Substitutions in a nanobody against the copper chaperone PCu(A)C

PCu(A)C from Pseudomonadota is a chaperone that helps deliver copper to respiratory oxidases. The site considered here is a set of methionine-rich strands and their neighbouring loops.

Target sequence: MKALVATAFLASAASLPAWAANVSVTDAWARATMPGQKVSAAYMQIRTDAPARLLSATSPVVPRVEVHEMKMDAGVMRMRQLQAVDLPAGKTVSLEPGGLHIMLMNLPKPIAAGDVIPLTLVIESGGVQQTVEVKAEARAPGKGTMHGH

Starting nanobody (VHH): QVQLVESGGGLVQTGDSLRLSCAASGRTSSIWAMGWFRQAPGKERELVAAILILDGHTYYADFAKGRFTISRDNAKNMLYLRMSSLKPEDTAVYYCAALVISVTGTKTRTYQYWGQGTQVTVSS

Modelled complex:
């Protein structure tokens, strides 16, 4: 590297995405809907090897996709859209029910269990944006429902 | 909009069980979470239990843990609260509430729709 010619980097170092954080996404899934439901969410685990931020998500099959945070604040459930999620280096950031999540909105049709929802994440590190493709497999609605007992 | 109607309240004795019901109607397709709240005379309204509709994840106030169970029937748009081992301090008006997500520009959300409440009275 000495040679360096490393100087070859001059031109537009900001245009070298290979120098961006190494991003690992695991356990990506979405919640299946019931007929008529127009909203759902996707979840995943995100890890980076450098400080980064999740800026946004999109999907070719979902018209509106937003990153949200849900909190219980003094016994009150509150949810808000975030402009970015911090991804500290070396730490797994969990998007999970009851916390951070990717909201899927204006759904044109139901999401069935086993459907694959393609997502594109925009992640920024060191001023450089990259895209990460994620496939979220839909799982059946959760089992919190109970009758009679 | 969303309409919520509670039922199942009444007068019971200490130690009894009671099940509250809440029927949801209207534009229920964007309901994200529902909950039960209560308000005793002279006190602030407080959470009893809440549930995320699609995920089934539940939350309980400390006084409700082990005694109360929140559940839902999504096909019927019904929310339930089963209360057991009732105490006089559980006497309150119980309200059903819903948190709705829509395409509007609202950035922070909490429960927007509330029922009229159902009275629960627990005698000594």
């Amino acid at each position: 590297m000495k040679a360096l010619v490393a100087t070859a980097f001059l031109a537009s170092a900001a245009s070298l995405p290979a120098w961006a954080a190494n991003v690992s996404v695991t356990d990506a899934w979405a919640r299946a809907t019931m007929p008529g439901q127009k909203v759902s969410a996707a979840y995943m685990q995100i890890r980076t090897d450098a400080p980064a931020r999740l800026l946004s998500a999109t999907s070719p099959v979902v018209p509106r996709v937003e990153v949200h945070e849900m909190k219980m604040d003094a016994g009150v459930m509150r949810m808000r859209q975030l402009q970015a999620v911090d991804l500290p280096a070396g730490k797994t950031v969990s998007l999970e029910p009851g916390g951070l999540h990717i909201m899927l909105m204006n759904l044109p049709k139901p999401i069935a269990a086993g459907d694959v929802i393609p997502l594109t994440l925009v992640i920024e590190s060191g001023g450089v944006q990259q895209t990460v493709e994620v496939k979220a497999e839909a799982r059946a609605p959760g089992k919190g429902t109970m009758h009679g007992h | 909009q969303v309409q919520l109607v509670e039922s199942g309240g009444g007068l019971v004795q200490t130690g009894d069980s009671l099940r509250l019901s809440c029927a949801a109607s209207g534009r229920t397709s964007s309901i994200w979470a529902m909950g039960w709240f209560r308000q005793a005379p002279g006190k602030e309204r407080e959470l009893v239990a809440a549930i995320l509709i699609l995920d089934g994840h539940t939350y309980y106030a400390d006084f409700a843990k082990g005694r109360f169970t929140i559940s839902r029937d999504n096909a019927k748009n019904m929310l339930y609260l089963r209360m057991s081992s009732l105490k006089p301090e559980d006497t309150a008006v119980y309200y059903c509430a819903a948190l709705v997500i829509s395409v509007t520009g609202t950035k922070t959300r909490t429960y927007q729709y509330w029922g009229q409440g159902t009275q629960v009275t627990v005698s000594s």

Every structure and outcome here is a computational prediction, not a measurement. Numbering is sequential along each chain rather than by an antibody scheme. All substitutions are in the binder, and each mutant is built from and compared with the best design so far, called the reference.

What does p.Leu54Ile + p.Asp55Val do in CDR2, where the leucine touches target Arg31, Gln37 and Ser40, and the aspartate forms a salt bridge with Arg31 and a hydrogen bond with Tyr43? The mutant ranks about the same, so the reference stays. Ile54 meets target Arg31, Val39 and Ser40, while Val55 rests against Tyr43 and Pro97. Nonpolar packing may offset the lost polar bonds.

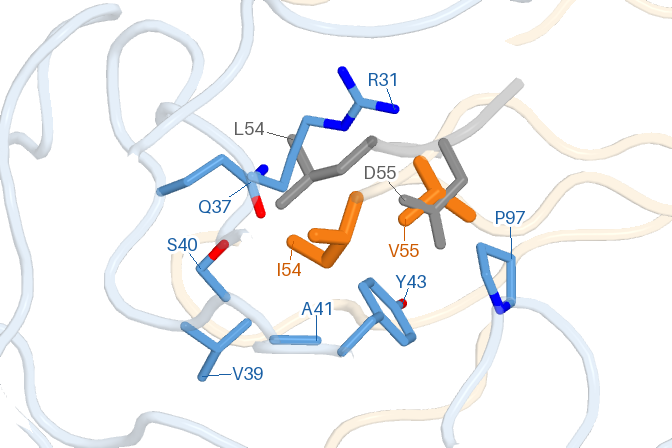
Close-up of p.Leu54Ile + p.Asp55Val, with old side chains gray, new ones orange and target residues, including Arg31 and Tyr43, blue. These views use one predicted model apiece and draw its polar contacts as dashes; the discussion ignores those that don't recur across predictions.

In CDR3, Ile101 touches target Val39, Met79 and Met103, and Arg109 pairs its backbone with that of Met79. How does p.Ile101Val + p.Arg109Tyr fare? It ranks better and becomes the reference. Val101 contacts target Met103 and Met105, and Tyr109 keeps the backbone bond while lying against target His68 and Met79. The ring plausibly adds useful packing, although this pair does not separate the two contributions.

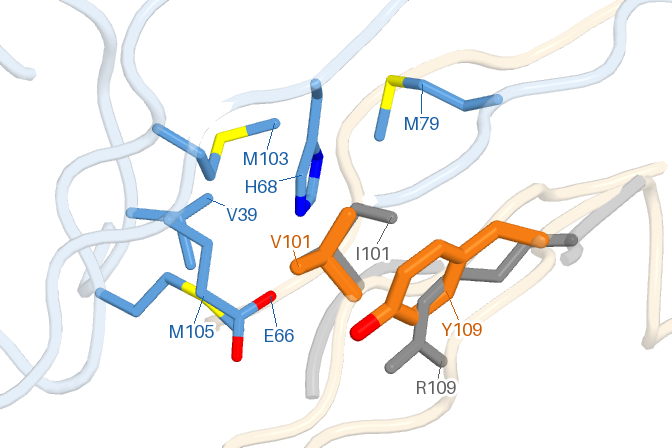
The substitutions p.Ile101Val + p.Arg109Tyr beside target His68, Met79, Met103 and Met105.

Leu99 in CDR3 sits against target Met77. What follows from p.Leu99Tyr? The predicted effect is strongly negative. The tyrosine reaches both Met77 and Met79 of the target, but binder Ala33 loses contact with Met77. The larger, more polar side chain may crowd this spot.

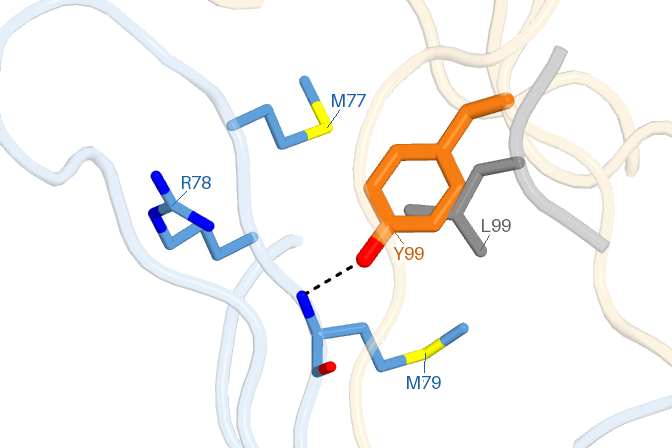
View of p.Leu99Tyr with target Met77, Arg78 and Met79.

How does p.Tyr109Glu compare, given that the tyrosine covers target His68 and Met79? This mutant ranks far worse. Glutamate retains the backbone bond but neither packing contact, suggesting that a charged group is a poor replacement for a ring on this patch.

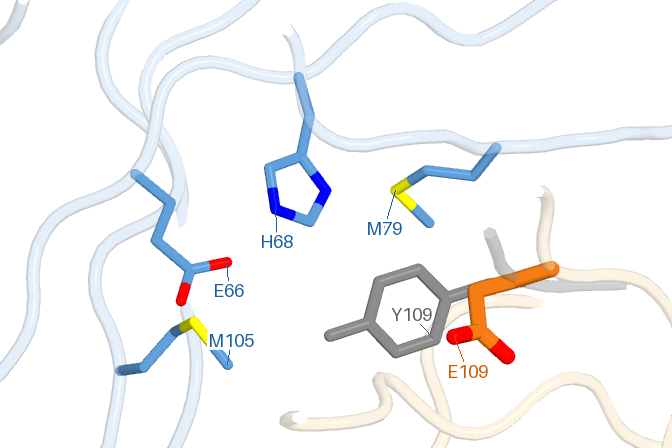
View of p.Tyr109Glu with target Glu66, His68 and Met79.

Binder Asp55 pairs with target Arg31, hydrogen-bonds to Tyr43 and touches Pro97. What is the effect of p.Asp55Trp? The prediction is strongly negative. Tryptophan touches all three and still bonds to Tyr43, but the salt bridge disappears. Since valine is tolerated here alongside Ile54, bulk probably matters in addition to charge.

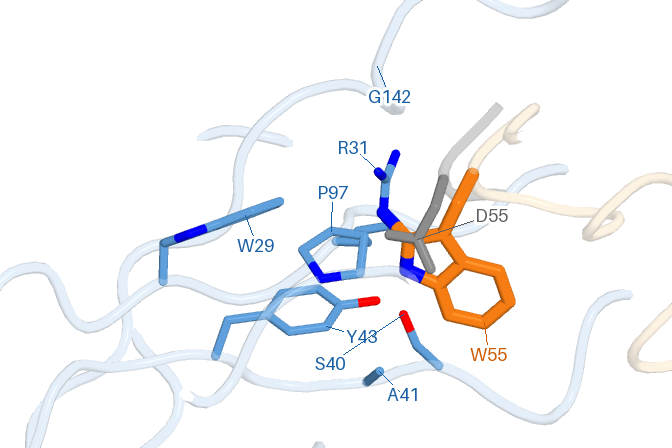
Close-up of p.Asp55Trp among target Arg31, Tyr43 and Pro97.

What about p.Asp55Tyr + p.Lys107Thr, which replaces that same aspartate and a CDR3 lysine whose backbone bonds to target Gln81? The pair ranks far worse. Thr107 preserves its backbone bond. Tyr55 adds contact with target Trp29 but gives up the salt bridge, and binder Leu54 loses its backbone bond to target Gly142. A large ring may displace CDR2, though a cost from the threonine cannot be excluded.

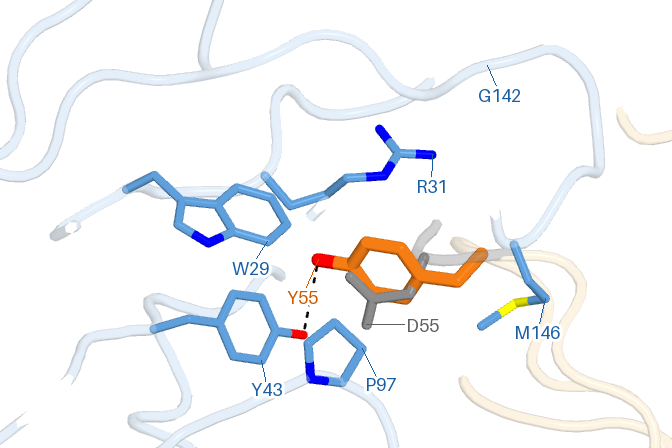
Close-up of p.Asp55Tyr among target Trp29, Arg31, Tyr43 and Gly142.

Where does p.Tyr109Gly rank, with glycine replacing the ring against target His68 and Met79? It ranks worse. The backbone bond to Met79 survives, but the packing goes, as does the bond from binder Lys107 to target Gln81. This supports a role for the ring itself. Glutamate's greater cost may reflect its negative charge near target Glu66.

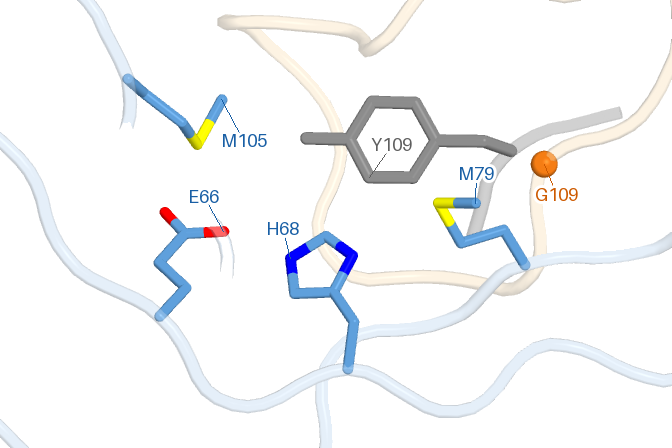
The substitution p.Tyr109Gly beside target Glu66, His68 and Met79.

Leu52 in CDR2 contacts target Met70 and Met77, while binder Tyr109 contacts target His68 and Met79. What happens with p.Leu52Asn + p.Tyr109Val? There is a large negative predicted effect. Asn52 only grazes target Met70, and Val109 holds target Met79 without reaching His68. Both changes thin the packing, so either or both could be responsible.

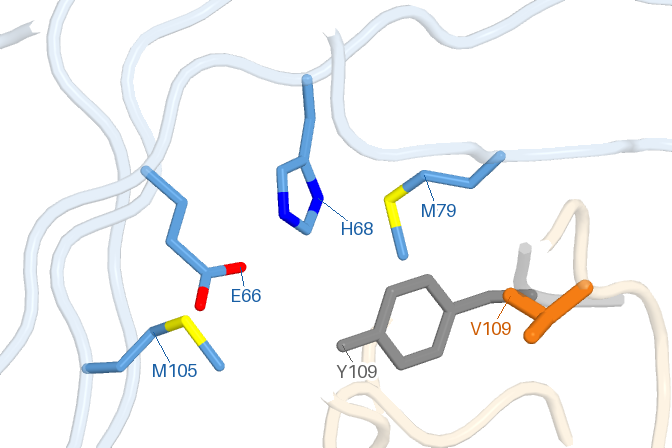
View of p.Tyr109Val with target His68, Met79 and Met105.

Tyr111 in CDR3 leans on target Met77. How does the design respond to p.Tyr111Phe? The predicted effect is positive, and this mutant becomes the reference. Phe111 keeps that contact, while binder Ala50 replaces Ala33 against the same methionine. A ring without a hydroxyl may suit these nonpolar surroundings, though the contacts do not settle the reason.

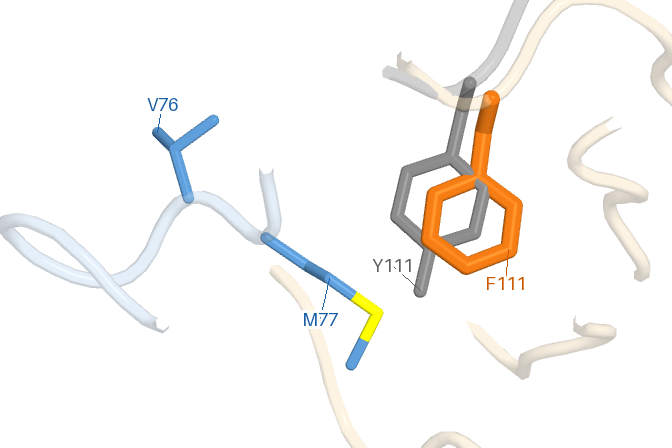
Close-up of p.Tyr111Phe with target Val76 and Met77.

What comes of p.Asp55Gln, at the carboxylate that links target Arg31 and Tyr43? The mutant ranks worse. Glutamine still bonds to Tyr43 and touches Pro97 on the target, but no longer engages Arg31. The longer, neutral side chain apparently offers little in exchange for the salt bridge.

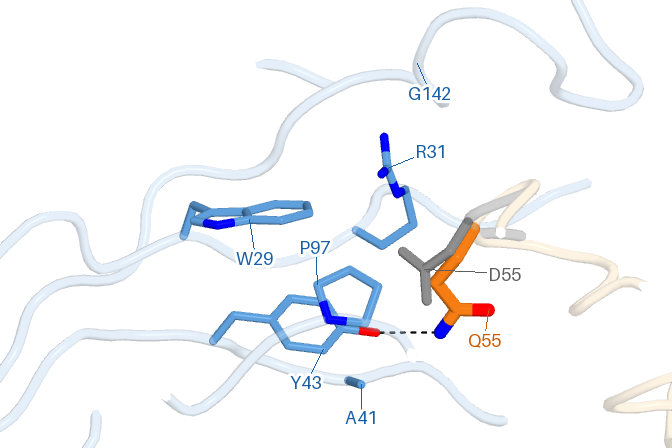
The substitution p.Asp55Gln beside target Arg31, Tyr43 and Pro97.

Trp32 in CDR1 spans target Ser40, Ala41, Met79 and Met103. Val103 in CDR3 touches target Asn106 and bonds through its backbone to Arg64. How does p.Trp32Leu + p.Val103Trp rank? It comes out far worse. Leu32 keeps the methionines and meets target Val39, but leaves Ser40 and Ala41. Trp103 spreads over target Val39, Arg64, Met105 and Asn106 without the backbone bond. Losing the CDR1 ring, adding CDR3 bulk, or both may explain the drop.

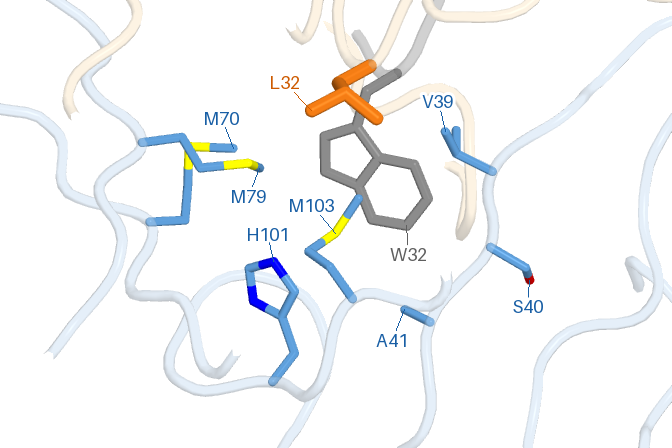
View of p.Trp32Leu with target Ser40, Ala41, Met79 and Met103.

Binder Leu54 now lies among target Arg31, Thr33, Met34, Gln37 and Ser40, and binder Tyr109 still covers target His68 and Met79. What does p.Leu54Gln + p.Tyr109Glu do? Its predicted effect is strongly negative. Gln54 hydrogen-bonds to target Gln37 but leaves Thr33 and Ser40, and Glu109 loses target His68. Glu109 alone is very costly in an earlier reference, so the glutamine's share is unclear.

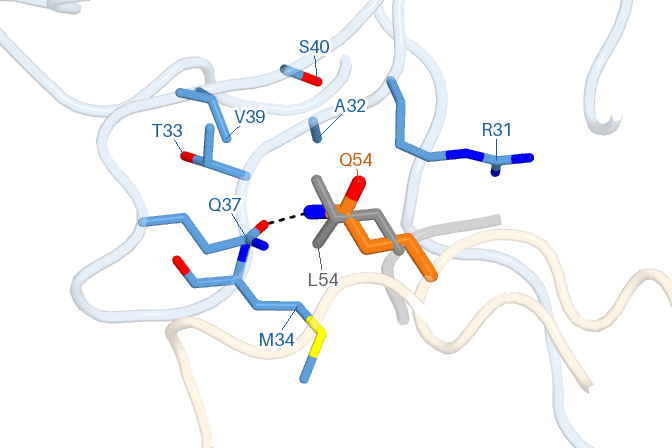
Close-up of p.Leu54Gln among target Arg31, Met34 and Gln37.

How does p.Leu54Lys fare in that same niche between target Arg31, Thr33, Met34, Gln37 and Ser40? It ranks worse. Lysine gains hydrogen bonds to target Ser40 and the Val39 backbone, but loses Thr33 and Met34. Those bonds may not repay the lost packing and a positive charge beside target Arg31.

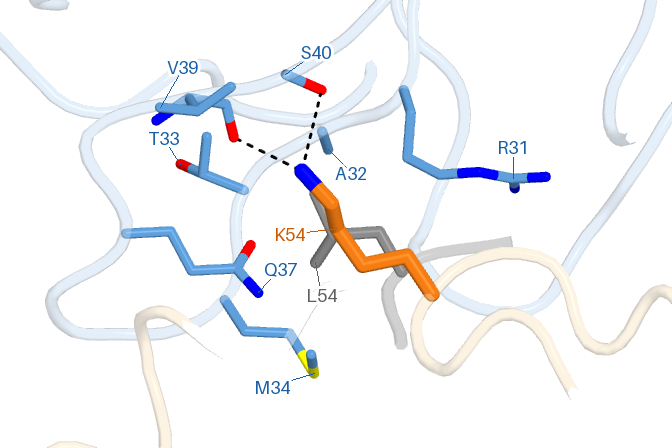
The substitution p.Leu54Lys beside target Arg31, Val39 and Ser40.

With p.Asp55Asn, an amide of similar size replaces the carboxylate facing target Arg31 and Tyr43. What results? The predicted effect is negative. Asparagine keeps the same partners, but an ordinary hydrogen bond to Arg31 replaces the salt bridge. With no contact changes elsewhere, this suggests that the charge itself helps.

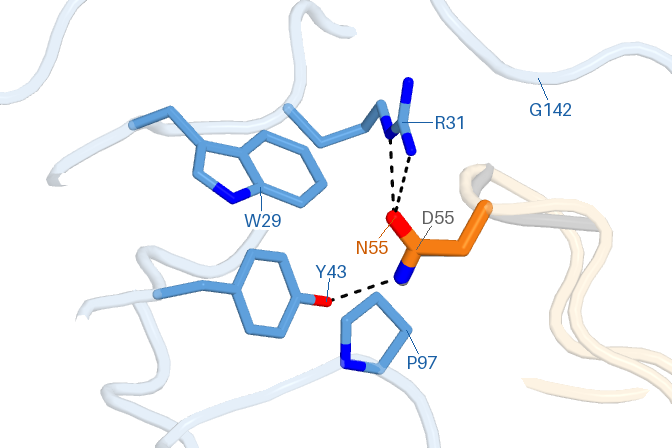
View of p.Asp55Asn with target Arg31, Tyr43 and Pro97.

Ser30 in CDR1 just brushes target Val39, and His57 in CDR2 rests on target Pro97 and Gly98. Where does p.Ser30Asn + p.His57Asn land? It ranks better and is carried forward as the reference. Asn30 settles against target Val39, Asn57 scarcely reaches target Pro97, and binder Leu52 regains target Met70 and Met77. The loops may seat more comfortably, but neither substitution can be credited alone.

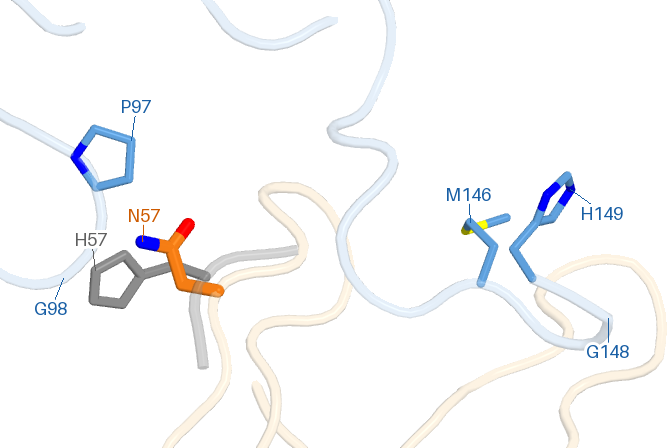
Close-up of p.His57Asn with target Pro97 and Gly98.

Binder Lys107 meets target Gln81 backbone to backbone. What is the effect of p.Lys107Ile? The prediction is essentially neutral, and the reference stays. Isoleucine makes the same bond, which probably depends little on the side chain.

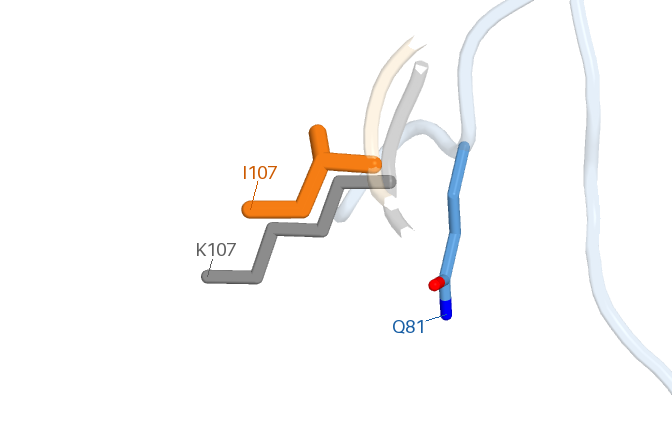
The substitution p.Lys107Ile beside target Gln81.

Ser29 in CDR1 touches target Gln37 and Lys38, bonding to the latter's backbone. How does p.Ser29Glu + p.Lys107Gln compare, with the lysine opposite target Gln81 also replaced? It ranks about level and is not kept. Both backbone bonds persist, and Glu29 touches target Lys38 without forming a salt bridge. These positions seem to work mainly through their backbones.

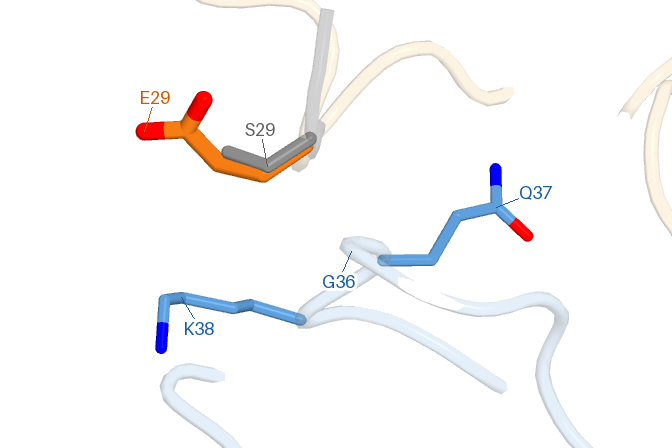
View of p.Ser29Glu with target Gly36, Gln37 and Lys38.

The best design overall carries p.Ser30Asn + p.His57Asn + p.Ile101Val + p.Arg109Tyr + p.Tyr111Phe. It ranks far better than the start, and its interface is predicted with confidence.

Final sequence: QVQLVESGGGLVQTGDSLRLSCAASGRTSNIWAMGWFRQAPGKERELVAAILILDGNTYYADFAKGRFTISRDNAKNMLYLRMSSLKPEDTAVYYCAALVVSVTGTKTYTFQYWGQGTQVTVSS

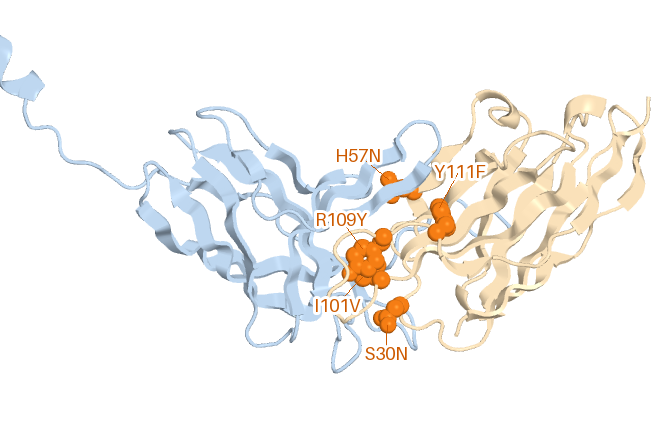
The whole final complex, with the target pale blue, the binder pale orange and side chains that differ from the start as orange spheres.

For this target, the predictions favor well-fitted nonpolar side chains over the methionines. These include binder Tyr109 on target His68 and Met79, and binder Phe111 and Leu99 on target Met77. Binder Trp32, Leu52 and Val101 also cover methionines, although their evidence comes only from paired substitutions, as does that for Asn30 and Asn57. Beside target Arg31, the favored arrangement is an aliphatic residue at binder position 54 and aspartate at 55, with Ile54 plus Val55 a comparable alternative in the starting design. Binder positions 29 and 107 supply backbone bonds and accept different side chains.

In the binder, the predictions argue against glutamate or glycine at 109, tyrosine at 99, lysine at 54, and large rings or neutral amides at 55. Additional contacts at these positions do not ensure a better ranking, because size and charge also appear to matter.